# Recognizing the helical surface of a DUF2384 protein

A leucine near the start of the target chain lies amid nonpolar side chains from the binder's first two helices. The target is a DUF2384 domain-containing protein from Pseudomonadaceae, and its partner is a 78-residue minibinder. All structures and binding effects described here are computed, not measured.

Target sequence: MNVARETSTTALEALAQRVAEQASQAGLSAEAFAVPGTSMTLNELLHAARRAPLLRKRPLVCRALGISERTLRRWLHEPSAHLNPAQGERLLRLIVVSAHAEELFGSGVAAERWLTAPAMGLDRQVPLDLIKDSADYEQLTAFLTRLEYGVYQ

Starting binder: SEERYQRRLAVLFAFIKRLIALAIRMVQQSPDPERIVRKVEDFVDDALSPEGIERTADRLEAAGTREAKQEFNLSVLR

Folding the sequences together gives this model.
Amino acid sequence: MNVARETSTTALEALAQRVAEQASQAGLSAEAFAVPGTSMTLNELLHAARRAPLLRKRPLVCRALGISERTLRRWLHEPSAHLNPAQGERLLRLIVVSAHAEELFGSGVAAERWLTAPAMGLDRQVPLDLIKDSADYEQLTAFLTRLEYGVYQ
Amino acid sequence: SEERYQRRLAVLFAFIKRLIALAIRMVQQSPDPERIVRKVEDFVDDALSPEGIERTADRLEAAGTREAKQEFNLSVLR
Repeated sequence: MNVARETSTTALEALAQRVAEQASQAGLSAEAFAVPGTSMTLNELLHAARRAPLLRKRPLVCRALGISERTLRRWLHEPSAHLNPAQGERLLRLIVVSAHAEELFGSGVAAERWLTAPAMGLDRQVPLDLIKDSADYEQLTAFLTRLEYGVYQ
Repeated sequence: SEERYQRRLAVLFAFIKRLIALAIRMVQQSPDPERIVRKVEDFVDDALSPEGIERTADRLEAAGTREAKQEFNLSVLR
């Protein structure tokens, strides 16, 4: 029995309910908020995420997900293609970190430059390479939080 | 304008809803489902904070605005 999976699903469903309530409080109708047709696949979310200028760059997405450009092209053109769970987590981390970095550094260009070059504050590690596993990702997000705190002081 | 602000909020909430749906699927096959929950909750809390709404909506609107402009131009040309 996967109790942790059931508990996690329930938590995410509760989060979705809270988000729907906040949307309603903001005056959004269920229809304006609804996704037409079926639930989004990972392929569809990947297409949606790539509307952000930073995430339109194939080499960046490939490096973050640990895939080739040929594989990414195939996924973007085949609706039935799937990301494995580890790559799905990396996509989620990439979305979160890219949004955070863009806000902190003021533009997508500046965020990309920082994400793809060795960072002194991360012991000269490349931030984009820290998305692949959870421990490195926690290090990256803690660093971004510390920078953000210092910027707003 | 208020209409533009409401459209931006709609795009933001639709994105968050889709992200949560993705996370629910990932939890089914993840070796660490609780970590997925924390990451999604942290992202959503930040994105829906007062400061985060404007920040995140700007990014999502930029991508969606290009598509909306294209649809509008096509409707004019018909």

That leucine is target L12, surrounded by binder I20, A23, I24, V37 and V40. Each candidate alters the working design, the best binder so far, and replaces it only by ranking higher.

## Around the target's first helix

The first candidate combines K17M in helix 1 with E67V in helix 4. Binder K17 rests against target F33, while E67 has no steady partner. The pair is predicted to bind better, and both changes are kept. In a shifted pose, M17 reaches target A16 and V19 as well as F33, and V67 makes no lasting contact. Methionine plausibly suits this nonpolar patch better than charged lysine, though neither change is tested alone.

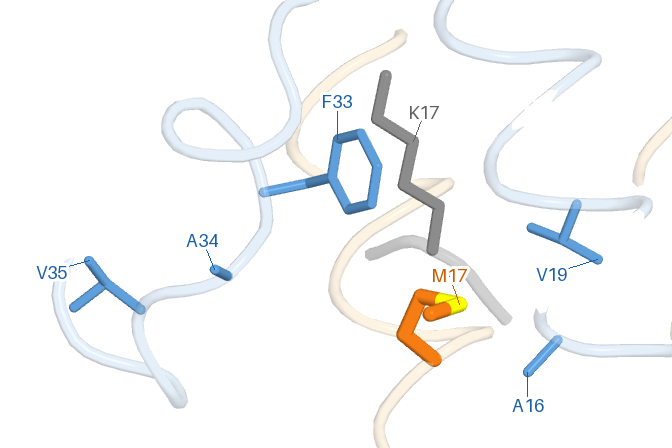
K17M beside target A16, V19 and F33, with the old side chain gray, the new one orange and target residues blue. Each close-up shows one of several predicted models, with close polar atoms joined by dashes; the text counts only contacts that most of the models share.

D46Y replaces a helix 2 aspartate that forms a salt bridge with target R51. The candidate ranks lower. The binder moves and the tyrosine finds no regular partner, suggesting that a useful charge pair has been given up for nothing.

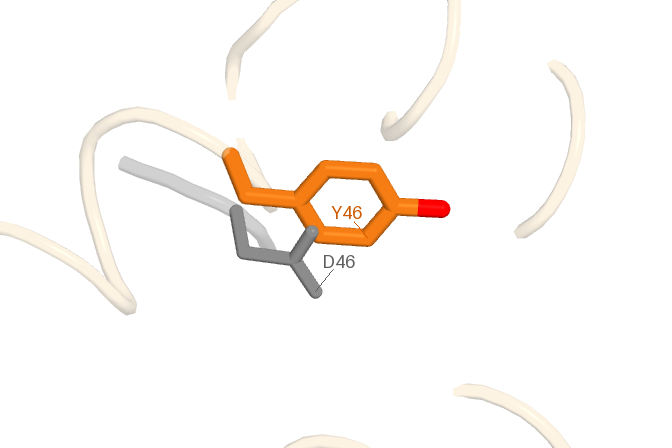
D46Y, with the old binder laid onto the new pose and no target residue near enough to draw.

Q29Y enlarges a residue at the end of helix 1 that grazes target R5 and E138. The ranking hardly changes. The pose shifts, leaving the ring only brushing target R5, L42, L83 and P85, and binder M17 loses target F33. An aromatic ring probably offers little when so loosely engaged.

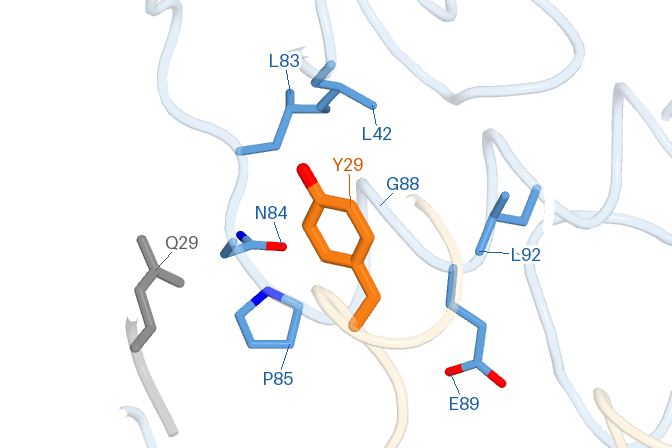
Q29Y near target L42, L83 and P85, with the old binder overlaid on the new pose.

F15Q and A23E both fall in helix 1, where F15 nestles among target M40, L45, A48 and I95, and A23 meets target L12. The result is a predicted loss. In the altered pose Q15 has no steady contact and E23 only skims L12, although binder R59 gains target E148. Polar groups are costly to remove from water, so either change could disfavor these nonpolar sites.

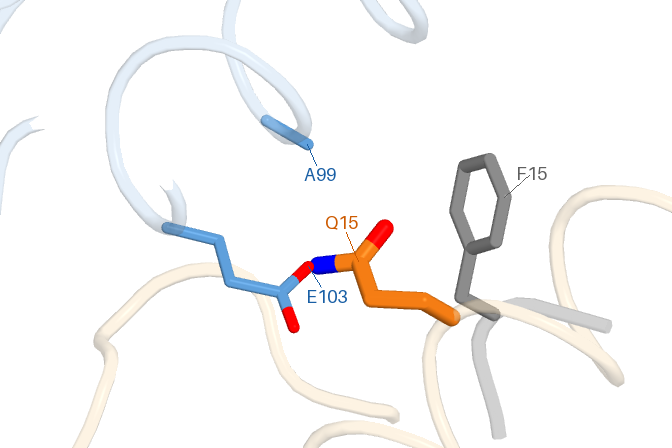
F15Q with target A99 and E103, the old binder superposed on the new pose.

Next come I20Y and Q28E, also in helix 1. I20 lies against target L12, L15 and A16, while Q28 hydrogen-bonds to target T9 and, through its backbone, to target R5. This candidate scores far below the working design. It cannot be placed reliably, so its contacts are unknown. Tyrosine may be too bulky for the isoleucine's site, but the new charge could also contribute.

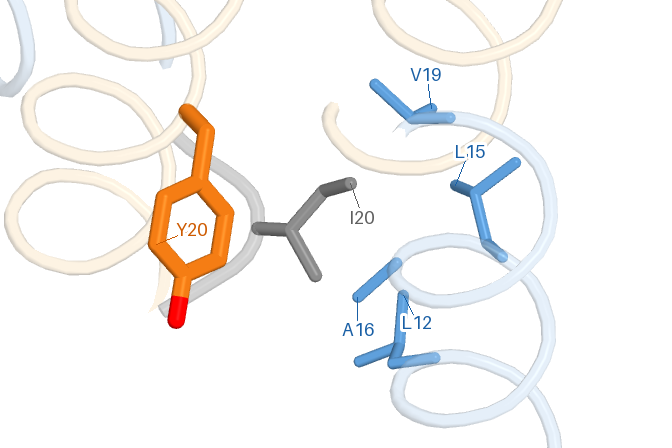
I20Y laid onto the earlier design's pose, beside target L12, L15, A16 and V19.

F15I revisits the ring among target M40, L45, A48 and I95. It comes with V27Q, at a helix 1 valine that touches target S8 and makes a backbone hydrogen bond to target R5. Predicted binding is worse. The pose is again uncertain, leaving the lost ring and the longer, polar glutamine as possible causes.

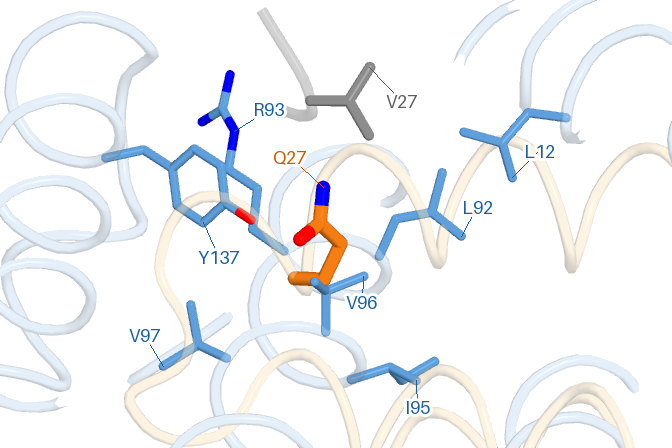
V27Q laid onto the earlier design's pose, near target L12, L92, V96 and Y137.

A14R alters a helix 1 contact with target F33, and F72P a helix 4 residue with no regular partner. The pair ranks about level with the working design. With the pose shifted, R14 keeps F33 and hydrogen-bonds to the backbone of target A32, while P72 stays unengaged. Proline's tendency to disrupt helices might offset the new bond, or both changes might be neutral.

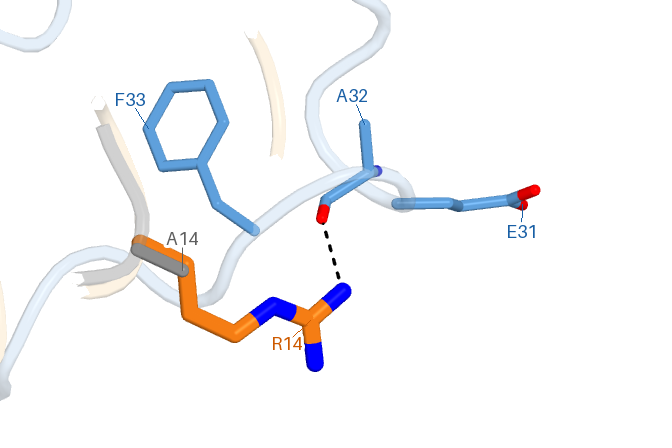
A14R beside target E31, A32 and F33, with the old binder laid onto the new pose.

I20V trims one carbon from the side chain facing target L12, L15 and A16. It scores below the working design. Valine meets the same residues in a shifted pose, presumably filling the space less well. Together with the tyrosine candidate, this suggests a site sensitive to size and shape.

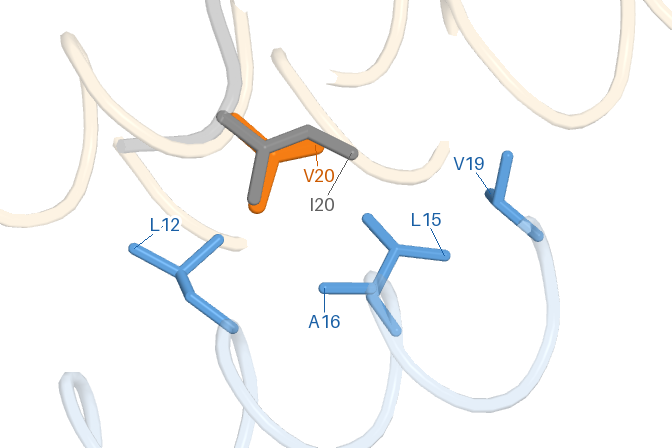
I20V against target L12, L15, A16 and V19.

## The binder's first loop and second helix

P31E replaces a loop proline lightly touching target M1, R5 and T145, while A47V alters a helix 2 residue without steady contact. The prediction is essentially unchanged. E31 grazes only R5, and V47 finds no partner. The pose moves and binder V27 and Q28 lose their backbone bonds to target R5, so these bonds may be dispensable or compensated.

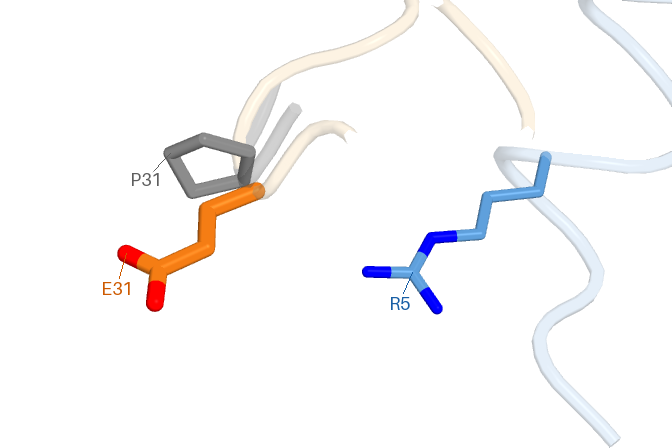
P31E near target R5, with the old binder overlaid on the new pose.

R35A and V37N both lie in helix 2. R35 forms salt bridges with target E103 and E148, and V37 sits against target S8 and L12. Together they bring a predicted loss. In the new pose A35 has no partner, N37 retains only L12, and binder A10 leaves target L28. Either the missing charge pairs or an amide beside leucine could be responsible.

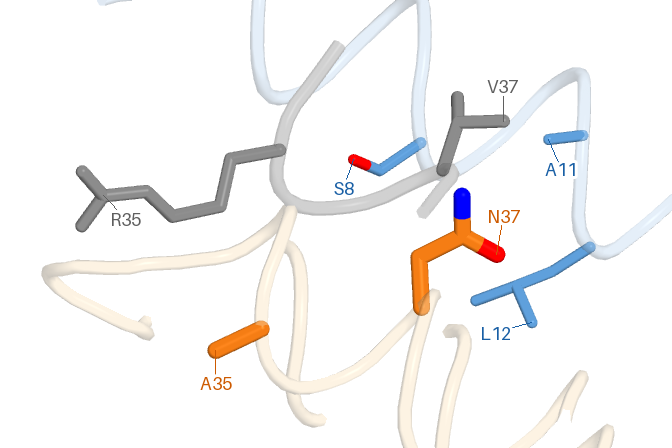
V37N and R35A with target S8, A11 and L12, the old binder laid onto the new pose.

## Helix 4 and the flanks of helix 1

N73L changes a helix 4 asparagine that has no steady target contact. The candidate is predicted to bind far better and becomes the working design. The leucine has no steady contact either, but the pose shifts. Binder R18 gains target T38, binder R25 hydrogen-bonds to the backbone of target M40, and binder Q29 meets target L92. Meanwhile, binder L22 and L48 lose target L92 and V19, respectively. Direct contacts do not explain the gain; leucine favors helices more than asparagine does and may act through the binder's own fold.

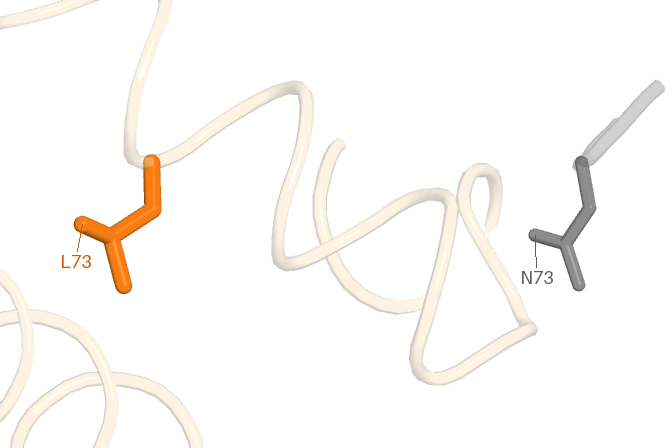
N73L, with the old binder superposed on the new pose and no target residue close enough to show.

R25A removes the helix 1 arginine bonded to target M40, and E71R reverses a helix 4 charge paired with target R51. A large predicted loss follows. A25 merely brushes target L92, and R71 lies against target A48 and R51 without a salt bridge. Binder A10 and R18 also lose target L28 and T38, respectively. Charge repulsion and the loss of the long R25 side chain are both plausible causes.

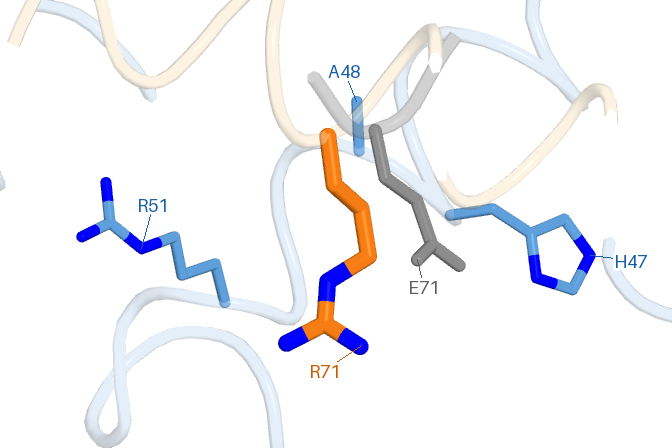
E71R beside target H47, A48 and R51.

M17I and Q29P are tried together. M17 covers target A16, V19 and F33, while Q29 touches target L92, hydrogen-bonds to target R93 and bonds through its backbone to target Y137. The candidate ranks far lower. In a shifted pose, I17 trades target F33 for L42, P29 moves to target L55 and L91, and binder R18, R25 and M26 lose contacts. Proline lacks an amide hydrogen and may distort the helix end, though branching at position 17 could matter too.

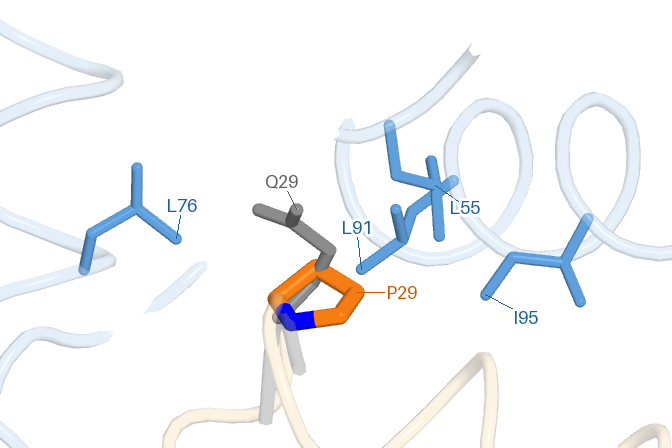
Q29P among target L55, L76, L91 and I95, with the old binder laid onto the new pose.

Q70E charges a helix 4 residue that leans on target M40 and E44 and hydrogen-bonds to the latter. It scores about the same. E70 keeps M40 but puts like charges close together at E44, and binder R18 loses target T38. The hydrogen bond apparently contributes little, and water may soften the repulsion.

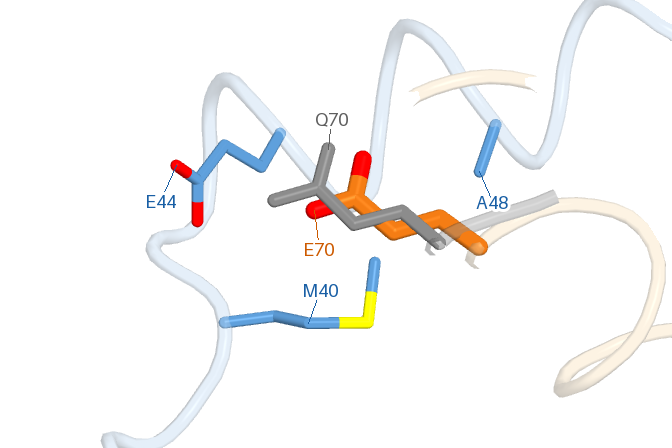
Q70E near target M40, E44 and A48.

Q29Y now returns alongside Q70I. The outgoing Q29 contacts target L92, R93 and Y137, and Q70 contacts target M40 and E44. This is a predicted gain, and both changes are carried forward. Y29 keeps the backbone bond and spreads over target E89, L92, R93, V96 and Y137, while I70 adds target A48. Binder V67 gains target E44 and A48, and binder A10 gains target A32, although binder R18 loses target T38 and binder R25 its bond to target M40. Tyrosine, neutral earlier, may benefit from snugger surroundings in this pose, but its share cannot be separated from isoleucine's.

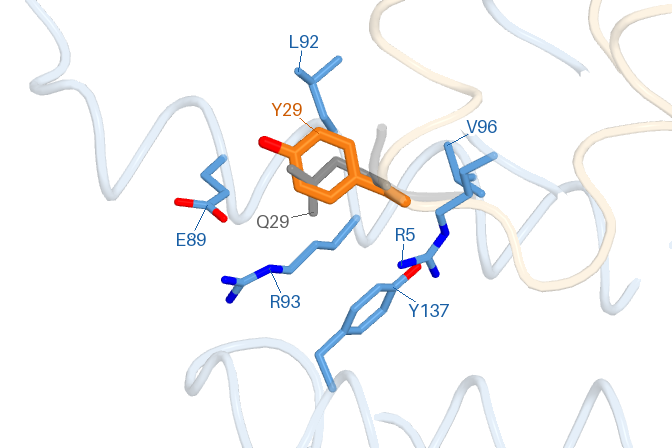
Q29Y among target E89, L92, R93, V96 and Y137.

Y29E removes that ring from the patch around target L92, while R78Y replaces the binder's terminal arginine, which touches target A99 and pairs with target E102. Binding is predicted to be far worse. E29 keeps the backbone bond and forms a salt bridge with target R93, but lies near negatively charged target E89. Y78 meets target A52, I95, S98 and A99. The new contacts seemingly cannot replace the broad aromatic packing, the E102 salt bridge, or both.

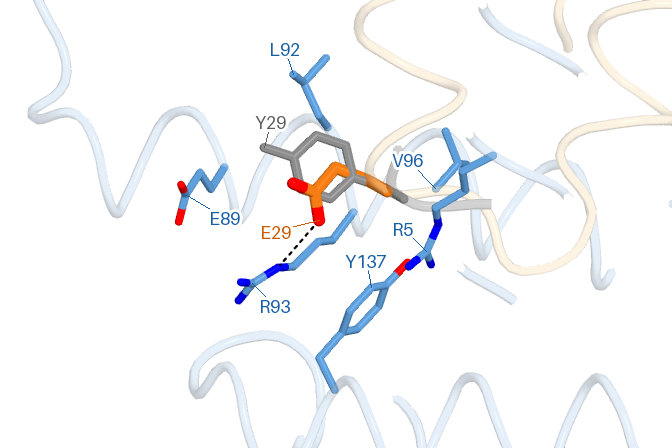
Y29E with target E89, L92, R93, V96 and Y137.

In helix 1, A10S adds a hydroxyl where alanine fits against target L28 and A32, and R25E reverses a charge that now only grazes target L92. The pair ranks far lower. S10 only skims target L28, A32 and F33, and E25 still grazes L92. Binder Q6, V27 and K39 lose links to target A26, R5 and E103, respectively. Serine may loosen a close nonpolar fit, yet both replacements of R25 accompany large losses, hinting at a role its contacts do not reveal.

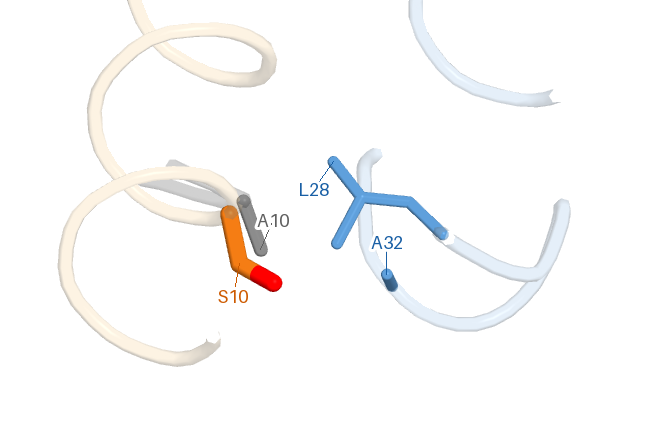
A10S beside target L28 and A32.

V27A shortens a side chain resting on target R5 and S8, and E71A one resting on target A48 and R51. The ranking holds about steady, and neither is adopted. A27 just brushes R5, while A71 keeps A48. Neither larger side chain appears essential in this setting.

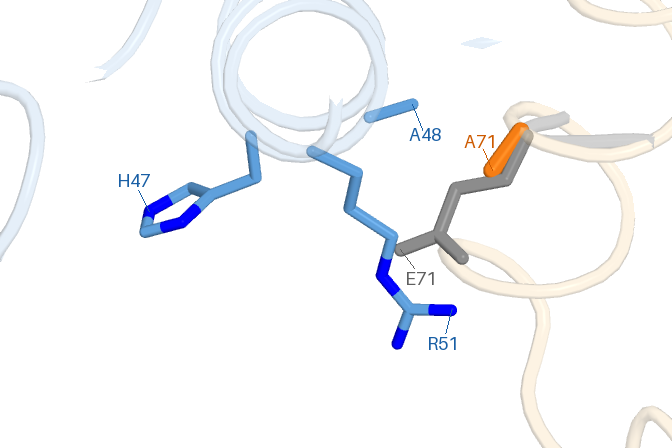
E71A near target H47, A48 and R51.

## The interface as a whole

The best design carries K17M, Q29Y, E67V, Q70I and N73L. It ranks far above the start, and its interface is predicted with confidence.

Final binder: SEERYQRRLAVLFAFIMRLIALAIRMVQYSPDPERIVRKVEDFVDDALSPEGIERTADRLEAAGTRVAKIEFLLSVLR

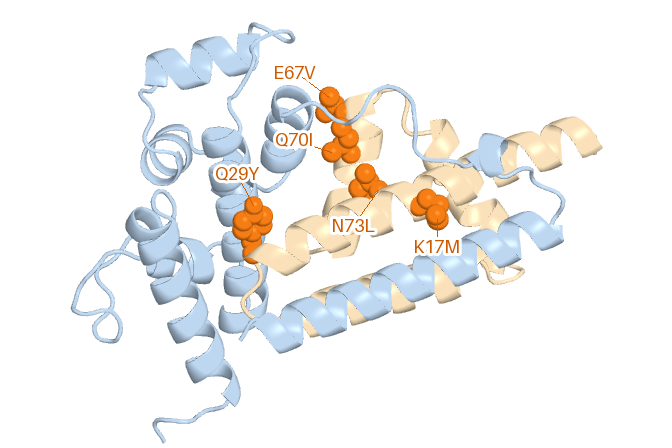
The whole final complex, with the target pale blue, the binder pale orange and side chains that differ from the start as orange spheres.

The predictions favor a nonpolar binder face along target L12, L15, A16 and V19, supplied by binder F13, I16, M17, I20, A23, I24, V37, V40 and V44. The cleanest evidence is at position 20, where isoleucine outranks valine. They also favor designs with a small alanine at binder position 10, a tyrosine at 29 lying across target L92 and V96, and nonpolar residues at 67 and 70 near target A48, though these preferences come from paired changes. Leucine at binder position 73 is strongly favored without steady target contact.

Around this face, the favored design pairs binder R35 and K39 with target E103, binder R66 with target E44, and binder R78 with target E102. The predictions argue against polar groups in the nonpolar face, proline or glutamate at binder position 29, and removing binder R25, R35 or R78, again on the evidence of paired changes. They reward a contact according to its setting, so a neutral change can be worth revisiting once the pose has moved.